# Mutating a nanobody against a DUF4262 domain-containing protein

Target, a DUF4262 domain-containing protein from Sphingomonadaceae: MMHSDFENWLCDTVDTVGWAVLSVAPRTDSNDPEEWFSYSIGLTKTFGWPEFICFGLTTETRCHMINDAVEECRRKERAPEAGFRLSEVLNGYDTLLAEGSSIPDSYFGSAEWFARQSNIELPIKRLQLLWPDADGYFPDDNRCAEGVRLEQTPLEKA

Starting nanobody, numbered sequentially along the chain: QVQLQESGGGLVQAGGSLRVSCAASGRTLSGYTMAWFRQAPGKEREFLAAMSYSGTTDYGDSVRGRFTISRDYAKNSVDLQLDGLRPEDTAVYYCAATLLGPRFRKDYYYQYWGQGTQVTVSS

Predicted structure:
Amino acid sequence: MMHSDFENWLCDTVDTVGWAVLSVAPRTDSNDPEEWFSYSIGLTKTFGWPEFICFGLTTETRCHMINDAVEECRRKERAPEAGFRLSEVLNGYDTLLAEGSSIPDSYFGSAEWFARQSNIELPIKRLQLLWPDADGYFPDDNRCAEGVRLEQTPLEKA
Amino acid sequence: QVQLQESGGGLVQAGGSLRVSCAASGRTLSGYTMAWFRQAPGKEREFLAAMSYSGTTDYGDSVRGRFTISRDYAKNSVDLQLDGLRPEDTAVYYCAATLLGPRFRKDYYYQYWGQGTQVTVSS
């Protein structure tokens, strides 16, 4: 059985750190912010948790946010679920874990590969990590700034 | 895509004042926080000031009281008034934008950047 260098890195990282974060650049020359996202791989194997996905902002910011969200849930000893507000991810603001089942499976290609290697049942359970506008409103609120909603709305919906 | 262009840099004597401006084009900046950073040679990029789309501001400690950020939503621009300038204020001044609030001071929070404008303060 042969795995690519990436697949080996992924498995090694989950085994040693507990999870990995994969960041995906746009598939085309589109400047559409919803094509920029990051997601976790290995939370289900390591903790029995859904994977987290985050859209928009910068790659470094999304990676910090996912890692900090996982660490907050670990410290609080609570399995993450939709509706969780996390206060230690963005200083001065809450973030929000939201239901992610409507996000197409195509966003999670490497997590699906990892789940198959780990005998984890598909489809990948997932939550979207939402970040608020400057006034603290999330995308599900009519008061939320339009750009913040658009950056966190996947291009395709299940 | 948002494109940011700074202007208004130049040479000024110590104690003087200067106004740098940032014009934005392309995608609307509705909902964006606009900020100014600077970088002197051999130093890390430093946060100066930010203003949210709703007018909430934050200032870096080294410039509080001397620099003033202002924003013109009709012109899609943000300005930084630089008062009481000193030789150590010499740097390239950058405009940047993020969808996060103004209290996020690290450069990696900022999604869009201008090319910068040089400010030089002579003693």
């Amino acid at each position: 059985m042969m795995h690519s260098d990436f697949e080996n890195w992924l498995c090694d990282t989950v085994d040693t750190v507990g999870w990995a974060v994969l960041s995906v650049a746009p598939r085309t020359d589109s400047n559409d912010p919803e094509e920029w996202f990051s997601y976790s791989i290995g939370l289900t194997k390591t903790f029995g948790w859904p994977e987290f996905i985050c859209f928009g902002l910068t790659t470094e910011t999304r990676c910090h946010m996912i890692n900090d969200a996982v660490e907050e849930c670990r410290r609080k000893e609570r399995a993450p679920e939709a509706g969780f507000r996390l206060s230690e991810v963005l200083n001065g603001y809450d973030t929000l874990l939201a239901e992610g089942s409507s996000i197409p499976d195509s966003y999670f290609g490497s997590a699906e590969w990892f789940a198959r290697q780990s005998n984890i049942e598909l489809p990948i359970k997932r939550l979207q990590l939402l970040w608020p506008d400057a006034d603290g409103y999330f995308p599900d609120d009519n008061r939320c700034a339009e750009g913040v909603r658009l950056e966190q709305t996947p291009l395709e919906k299940a | 895509q948002v494109q940011l262009q700074e202007s208004g840099g130049g040479l000024v004597q110590a104690g003087g004042s200067l106004r740098v401006s940032c014009a934005a084009s392309g995608r609307t900046l509705s909902g964006y926080t606009m900020a100014w950073f600077r970088q002197a040679p051999g130093k890390e990029r430093e946060f100066l000031a930010a203003m949210s789309y709703s007018g909430t501001t934050d200032y870096g400690d080294s410039v509080r009281g001397r620099f003033t950020i202002s924003r013109d939503y009709a012109k899609n621009s943000v300005d930084l008034q630089l008062d009481g300038l000193r030789p150590e204020d010499t740097a390239v001044y950058y405009c940047a934008a993020t969808l996060l609030g103004p209290r996020f001071r690290k450069d990696y929070y900022y999604q869009y950047w201008g090319q910068g404008t040089q400010v030089t303060v002579s003693s």

All structures and binding effects here are model predictions, so experiments might show something different.

## Design 1: Y32I+Y53W+L100Y

Y32I+Y53W+L100Y was flagged as probably far looser than the starting nanobody, which remained the working design. No reliable pose emerged. In CDR2, Y53 had hydrogen-bonded to target D133 and D135, and tryptophan lacks its hydroxyl. L100 in CDR3 had rested against target L57, while Y32 in CDR1 only grazed target E151.

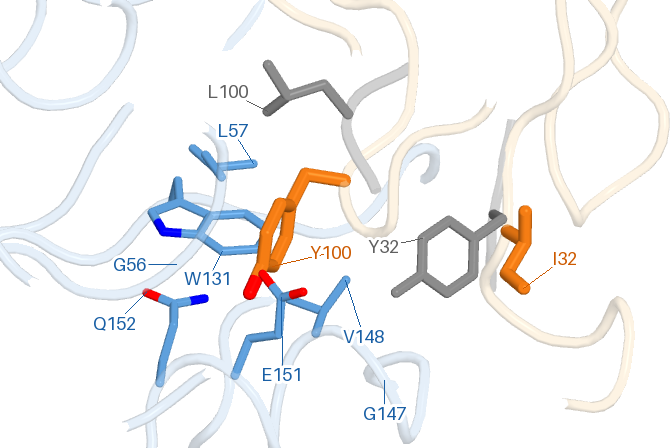
L100Y and Y32I overlaid on the earlier pose near target L57 and E151, with old side chains gray, new ones orange and target residues blue. Dashes in these pictures mark polar contacts in a single prediction; the text goes by what most predictions agree on, which may be fewer bonds.

## Design 2: T98F+L99F+Y108E

In the T98F+L99F+Y108E variant, the predicted interaction was greatly weakened, with no dependable pose. Within CDR3, T98 had made no lasting contact, but L99 had nestled against target W131, G147, V148 and E151. Y108 had lain along target E60 and H64, its backbone hydrogen-bonding to target T58 and T61. A glutamate there may have been repelled by E60.

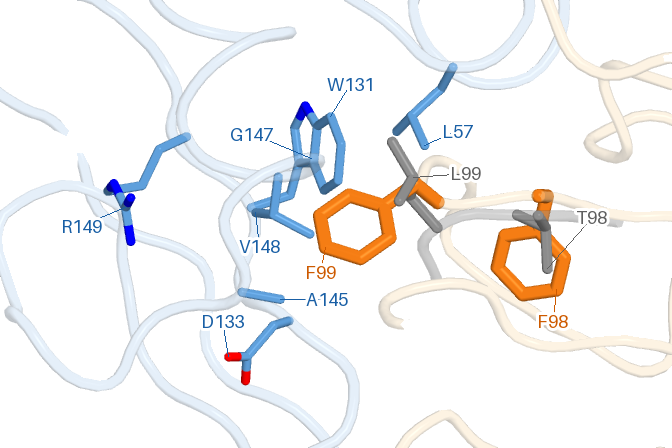
L99F and T98F overlaid on the earlier pose near target W131, G147 and V148.

## Design 3: S52G+T98S

With S52G+T98S, predicted binding went down. S52 in CDR2 had only brushed target A134, and neither replacement made steady contact. Binder L99 also lost touch with target G147, so the smaller residues may have supported the loops less well.

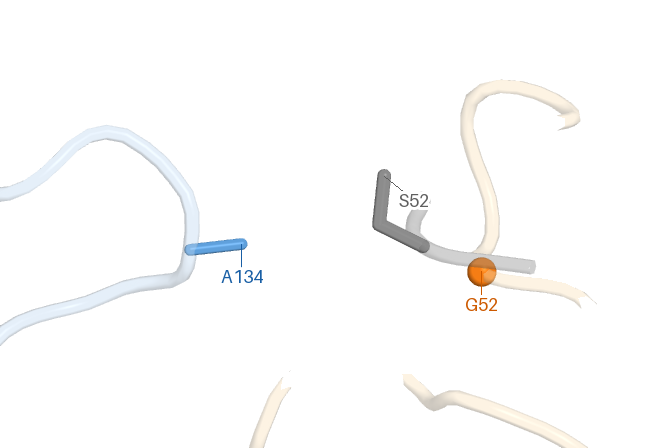
S52G beside target A134.

## Design 4: T56S+F104N

Modelled binding strength for T56S+F104N seemed far lower than for the working design, and the complex could not be placed with confidence. T56 in CDR2 had no stable contact, whereas F104 in CDR3 had leaned on target L90 and Y93. Asparagine gave up that hydrophobic ring, though its effect was not tested alone.

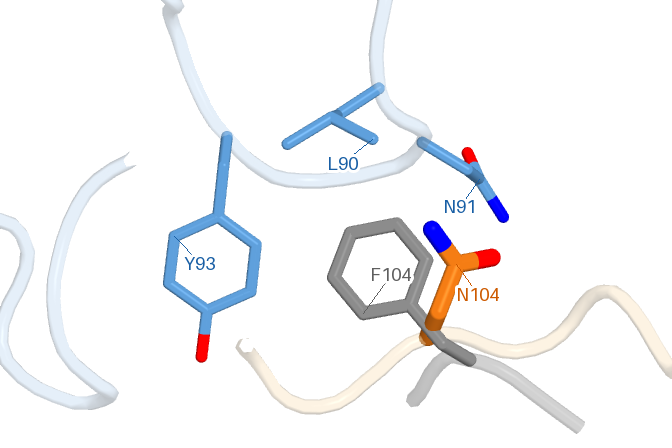
F104N beside target L90, N91 and Y93.

## Design 5: R27A+Y108N+Y109S

The computed interface for R27A+Y108N+Y109S was likely far worse, and its pose was uncertain. R27 in CDR1 had scarcely reached target P33. The likelier cost lay in CDR3, where small polar residues replaced two rings covering the target helix at E60, T61 and H64.

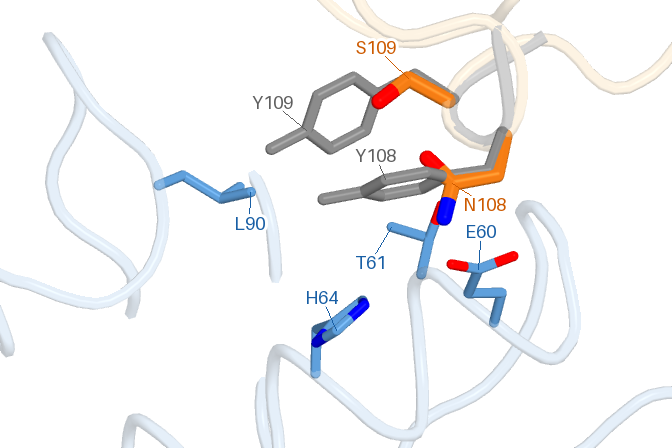
Y108N and Y109S overlaid on the earlier pose near target E60, T61 and H64.

## Design 6: G31D+Y109N+Q111K

G31D+Y109N+Q111K was flagged as probably tighter and became the working design. In CDR1, G31 had hardly touched target A145; D31 packed against it and hydrogen-bonded to the backbone of target G147. N109 exchanged tyrosine's packing on target T61 for a hydrogen bond.

In CDR3, Q111 had touched target L57 and hydrogen-bonded to target E151. K111 instead formed salt bridges with target D32 and E151, and met target E34 through packing and a bond to its backbone. A positive charge suited these acidic neighbors, but any of the three mutations could have contributed.

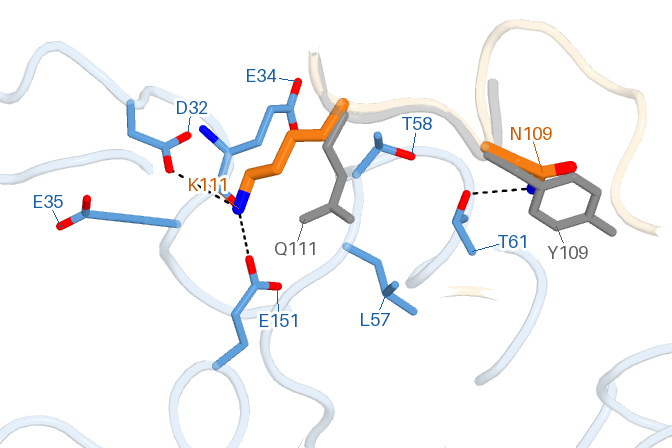
Q111K and Y109N among target D32, E34, T61 and E151.

## Design 7: T56S+N109Y+K111Q

In the T56S+N109Y+K111Q variant, the predicted interaction was sharply weakened, leaving no trustworthy pose. The reversions removed the amide bonded to target T61 and the charge paired with target D32 and E151. T56S had also appeared in design 4, so it could not be assumed harmless despite lying outside the steady contacts.

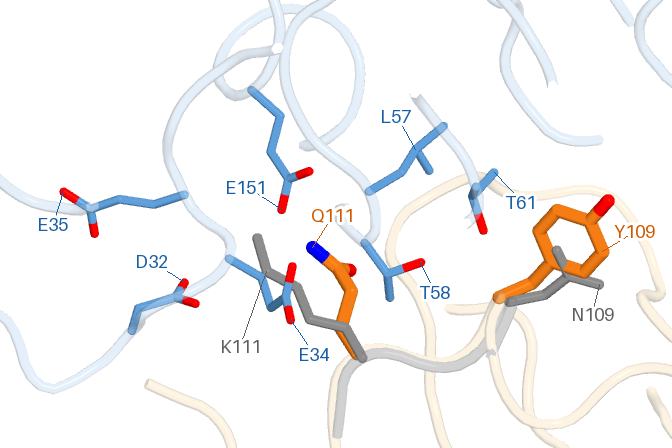
K111Q and N109Y overlaid on the earlier pose near target D32, T61 and E151.

## Design 8: F104N+Y108F

With F104N+Y108F, predicted binding dropped steeply and no convincing pose was found. Y108F removed only a hydroxyl from the ring covering target E60, T61 and H64, while F104N removed the ring against target L90 and Y93.

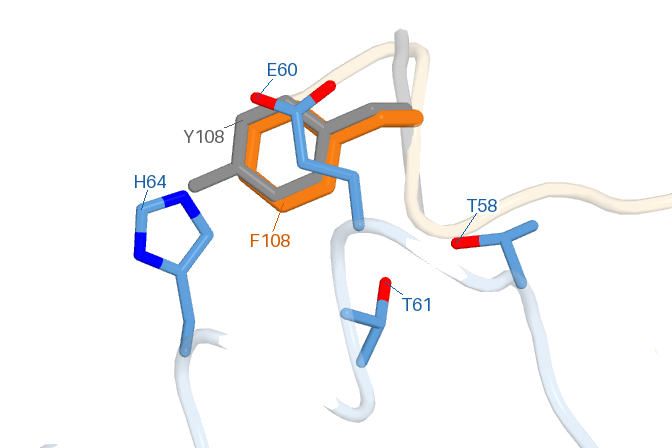
Y108F overlaid on the earlier pose near target E60, T61 and H64.

## Design 9: L99Y+L100M

Modelled binding strength for L99Y+L100M seemed much lower. Y99 kept leucine's partners, target W131, G147, V148 and E151. M100 retained target L57 but traded target L90 for T61, which binder Y108 stopped packing against. The ring may have fitted poorly, or methionine may have disturbed the neighboring contacts.

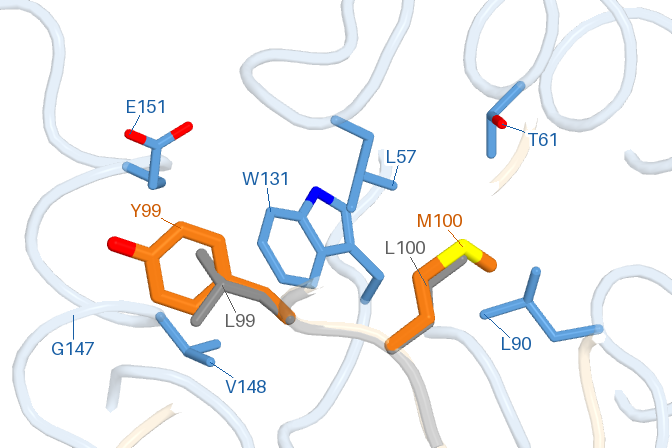
L99Y and L100M near target L57, T61, L90 and W131.

## Design 10: D31Y+Y53L

The computed interface for D31Y+Y53L was likely much worse. Y31 rested on target E146 in place of aspartate's contacts with target A145 and G147. L53 made no lasting contact, its nonpolar side chain unable to reproduce tyrosine's hydrogen bonds to target D133 and D135. Binder L99 also lost target G147.

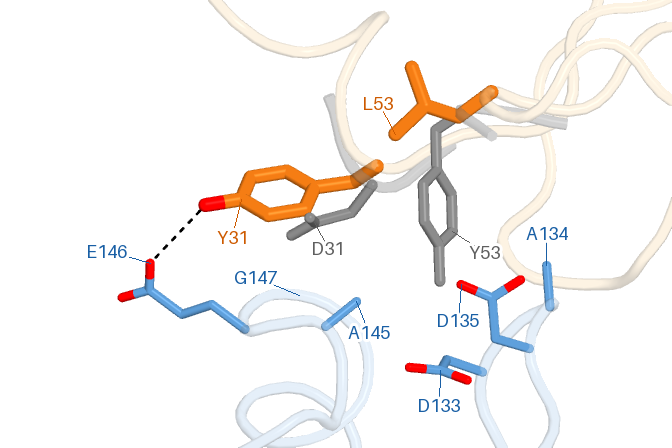
D31Y and Y53L near target D133, D135, E146 and G147.

## Design 11: P102I+Y108F+K111Q

P102I+Y108F+K111Q was flagged as probably far looser, without a reliable pose. P102 in CDR3 had only skimmed target Y93, but its rigidity may have shaped the loop. The variant also lacked the Y108 hydroxyl and the lysine that had paired with target D32 and E151.

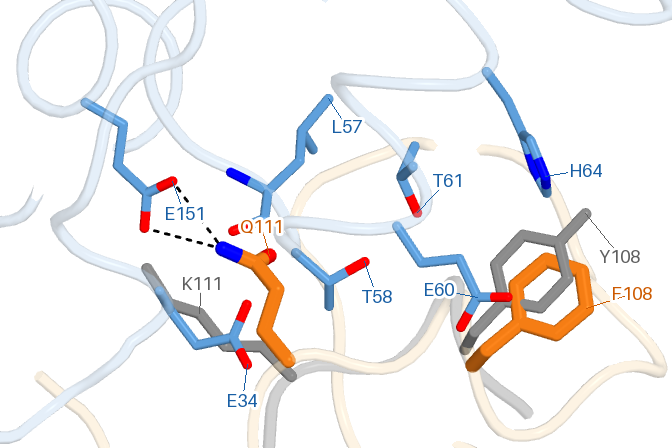
K111Q and Y108F near target E34, T61, H64 and E151.

## Design 12: L99M+F104N+Y108F

In the L99M+F104N+Y108F variant, the predicted interaction was strengthened, making this the working design. M99 and F108 kept their predecessors' contacts. N104 left target Y93, packed on target L90 and N91, and hydrogen-bonded to the N91 backbone. Binder R103 also reached target N91, while K111 lost its salt bridge to target E151.

Only L99M separated this design from design 8, so methionine made the difference in this background. Its flexible chain may have helped CDR3 settle, though its unchanged partners did not explain the gain.

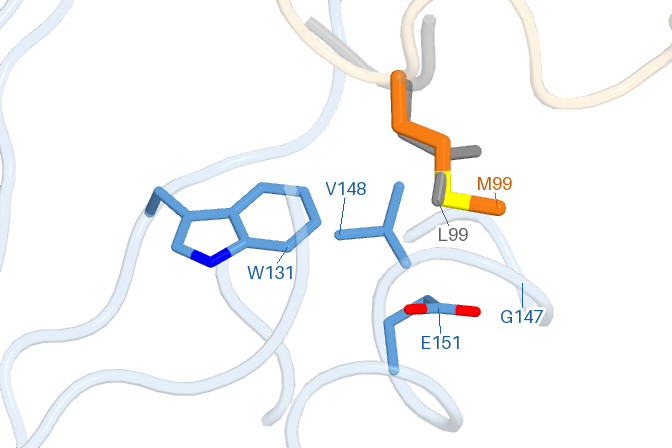
L99M against target W131, G147, V148 and E151.

## Design 13: F108P+N109Q+K111Y

With F108P+N109Q+K111Y, predicted binding fell a long way. P108 kept the backbone bonds but packed only on target E60, losing that fit against T61 and H64. The longer Q109 lost the hydrogen bond to target T61. Y111 touched target E34, L57 and T58 but could not form a salt bridge with D32. Binder R103 and N104 also lost packing, and new contacts from binder Y112 to target E34 apparently did not compensate.

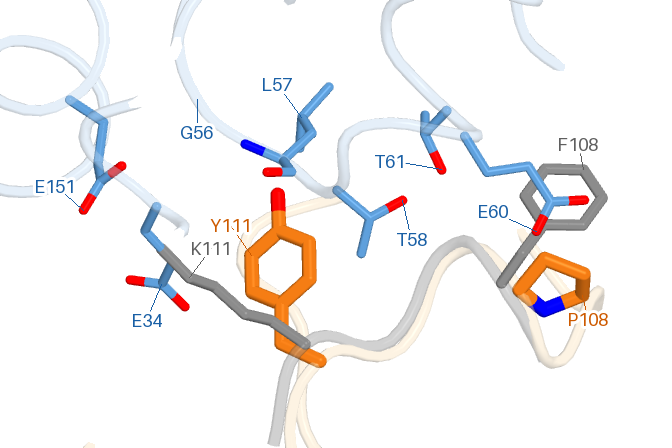
K111Y and F108P near target E34, L57, T58 and E60.

## Design 14: G101S+F108Y

Modelled binding strength for G101S+F108Y seemed higher, and it became the working design. In CDR3, G101 had barely reached target Y93 and A134; S101 packed on Y93 and hydrogen-bonded to it through its own backbone. Y108 kept phenylalanine's contacts, while binder N104 lost target L90. Serine may have steadied the loop, although the restored hydroxyl could also have helped.

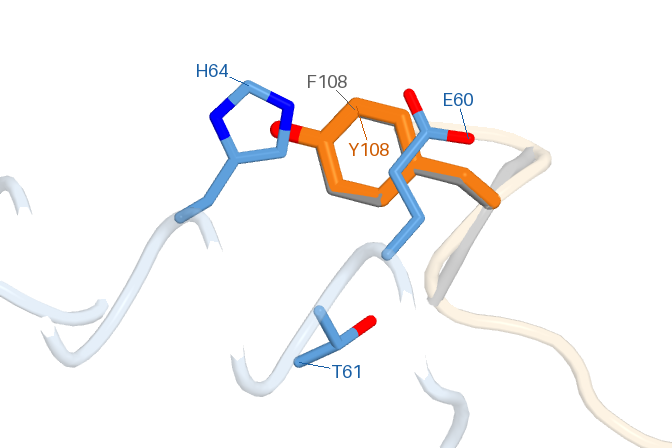
F108Y against target E60, T61 and H64.

## Design 15: D31N+S101A+N109R

The computed interface for D31N+S101A+N109R was likely worse than the working design's. Position 31 had no steady contact before or after. A101 packed on target Y93 and A134 without the backbone bond, and R109 touched target T61 without hydrogen-bonding. These losses may have outweighed new packing of binder L100 on target W131 and binder N104 on target L90.

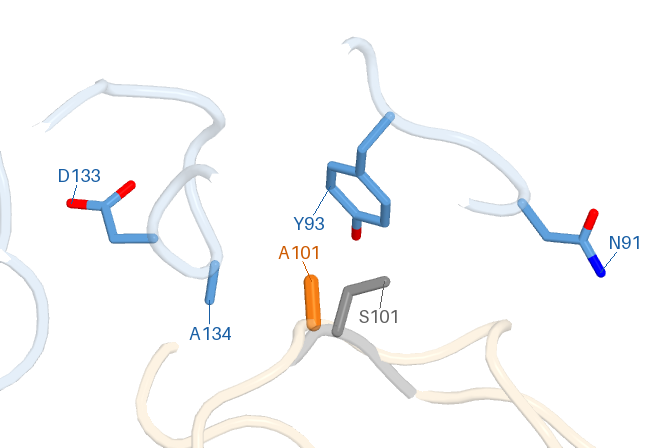
S101A near target Y93 and A134.

## Design 16: S52D+Y108M+Y110W

S52D+Y108M+Y110W was flagged as probably much looser, with no credible pose. S52 had grazed target A134, so aspartate may have brought negative charge too near target D133 and D135. Methionine removed the ring over target E60, T61 and H64, and tryptophan enlarged a CDR3 residue that had scarcely met target T58.

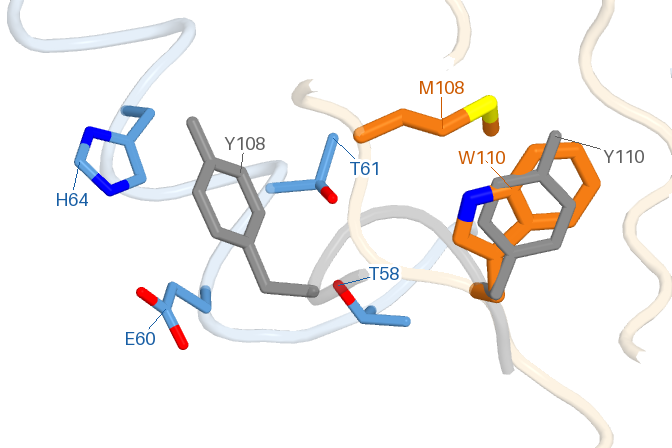
Y108M and Y110W overlaid on the earlier pose near target T58, E60 and H64.

## The final design

Design 14 was the best overall, carrying G31D+L99M+G101S+F104N+Y109N+Q111K. It was predicted to bind far better than the starting nanobody, with a confidently modelled interface.

Final sequence: QVQLQESGGGLVQAGGSLRVSCAASGRTLSDYTMAWFRQAPGKEREFLAAMSYSGTTDYGDSVRGRFTISRDYAKNSVDLQLDGLRPEDTAVYYCAATMLSPRNRKDYNYKYWGQGTQVTVSS

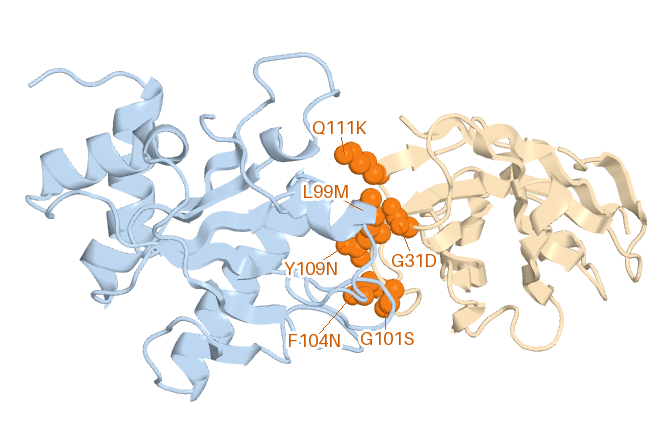
The final complex, with the target pale blue, the binder pale orange and side chains differing from the start as orange spheres.

## What this target wants

The predictions favored an interface carried mainly by CDR3. They preferred flexible, hydrophobic methionine at binder position 99 against target W131, G147, V148 and E151, and kept L100 against target L57 and L90. Along the target's E60–H64 helix, they favored an aromatic ring at binder position 108 and a short hydrogen-bonding amide at 109.

At the target's N91–Y93 loop, they favored binder S101, R103 and N104, which combined packing with hydrogen bonds involving backbone atoms. N104 appeared in improved designs only alongside M99. In CDR2, Y53 and S54 ended up hydrogen-bonding to the target's A134 backbone and D135. Binder D31 and K111 were retained, but their early polar contacts faded, with K111 finally just packing on target T58.

The predictions disfavored variants with rings at binder position 99, nonaromatic residues at 108, replacements for Y53, or acids placed near the target's acidic residues at 52 and 108. Because these mutations always came in groups, each warning remains an inference.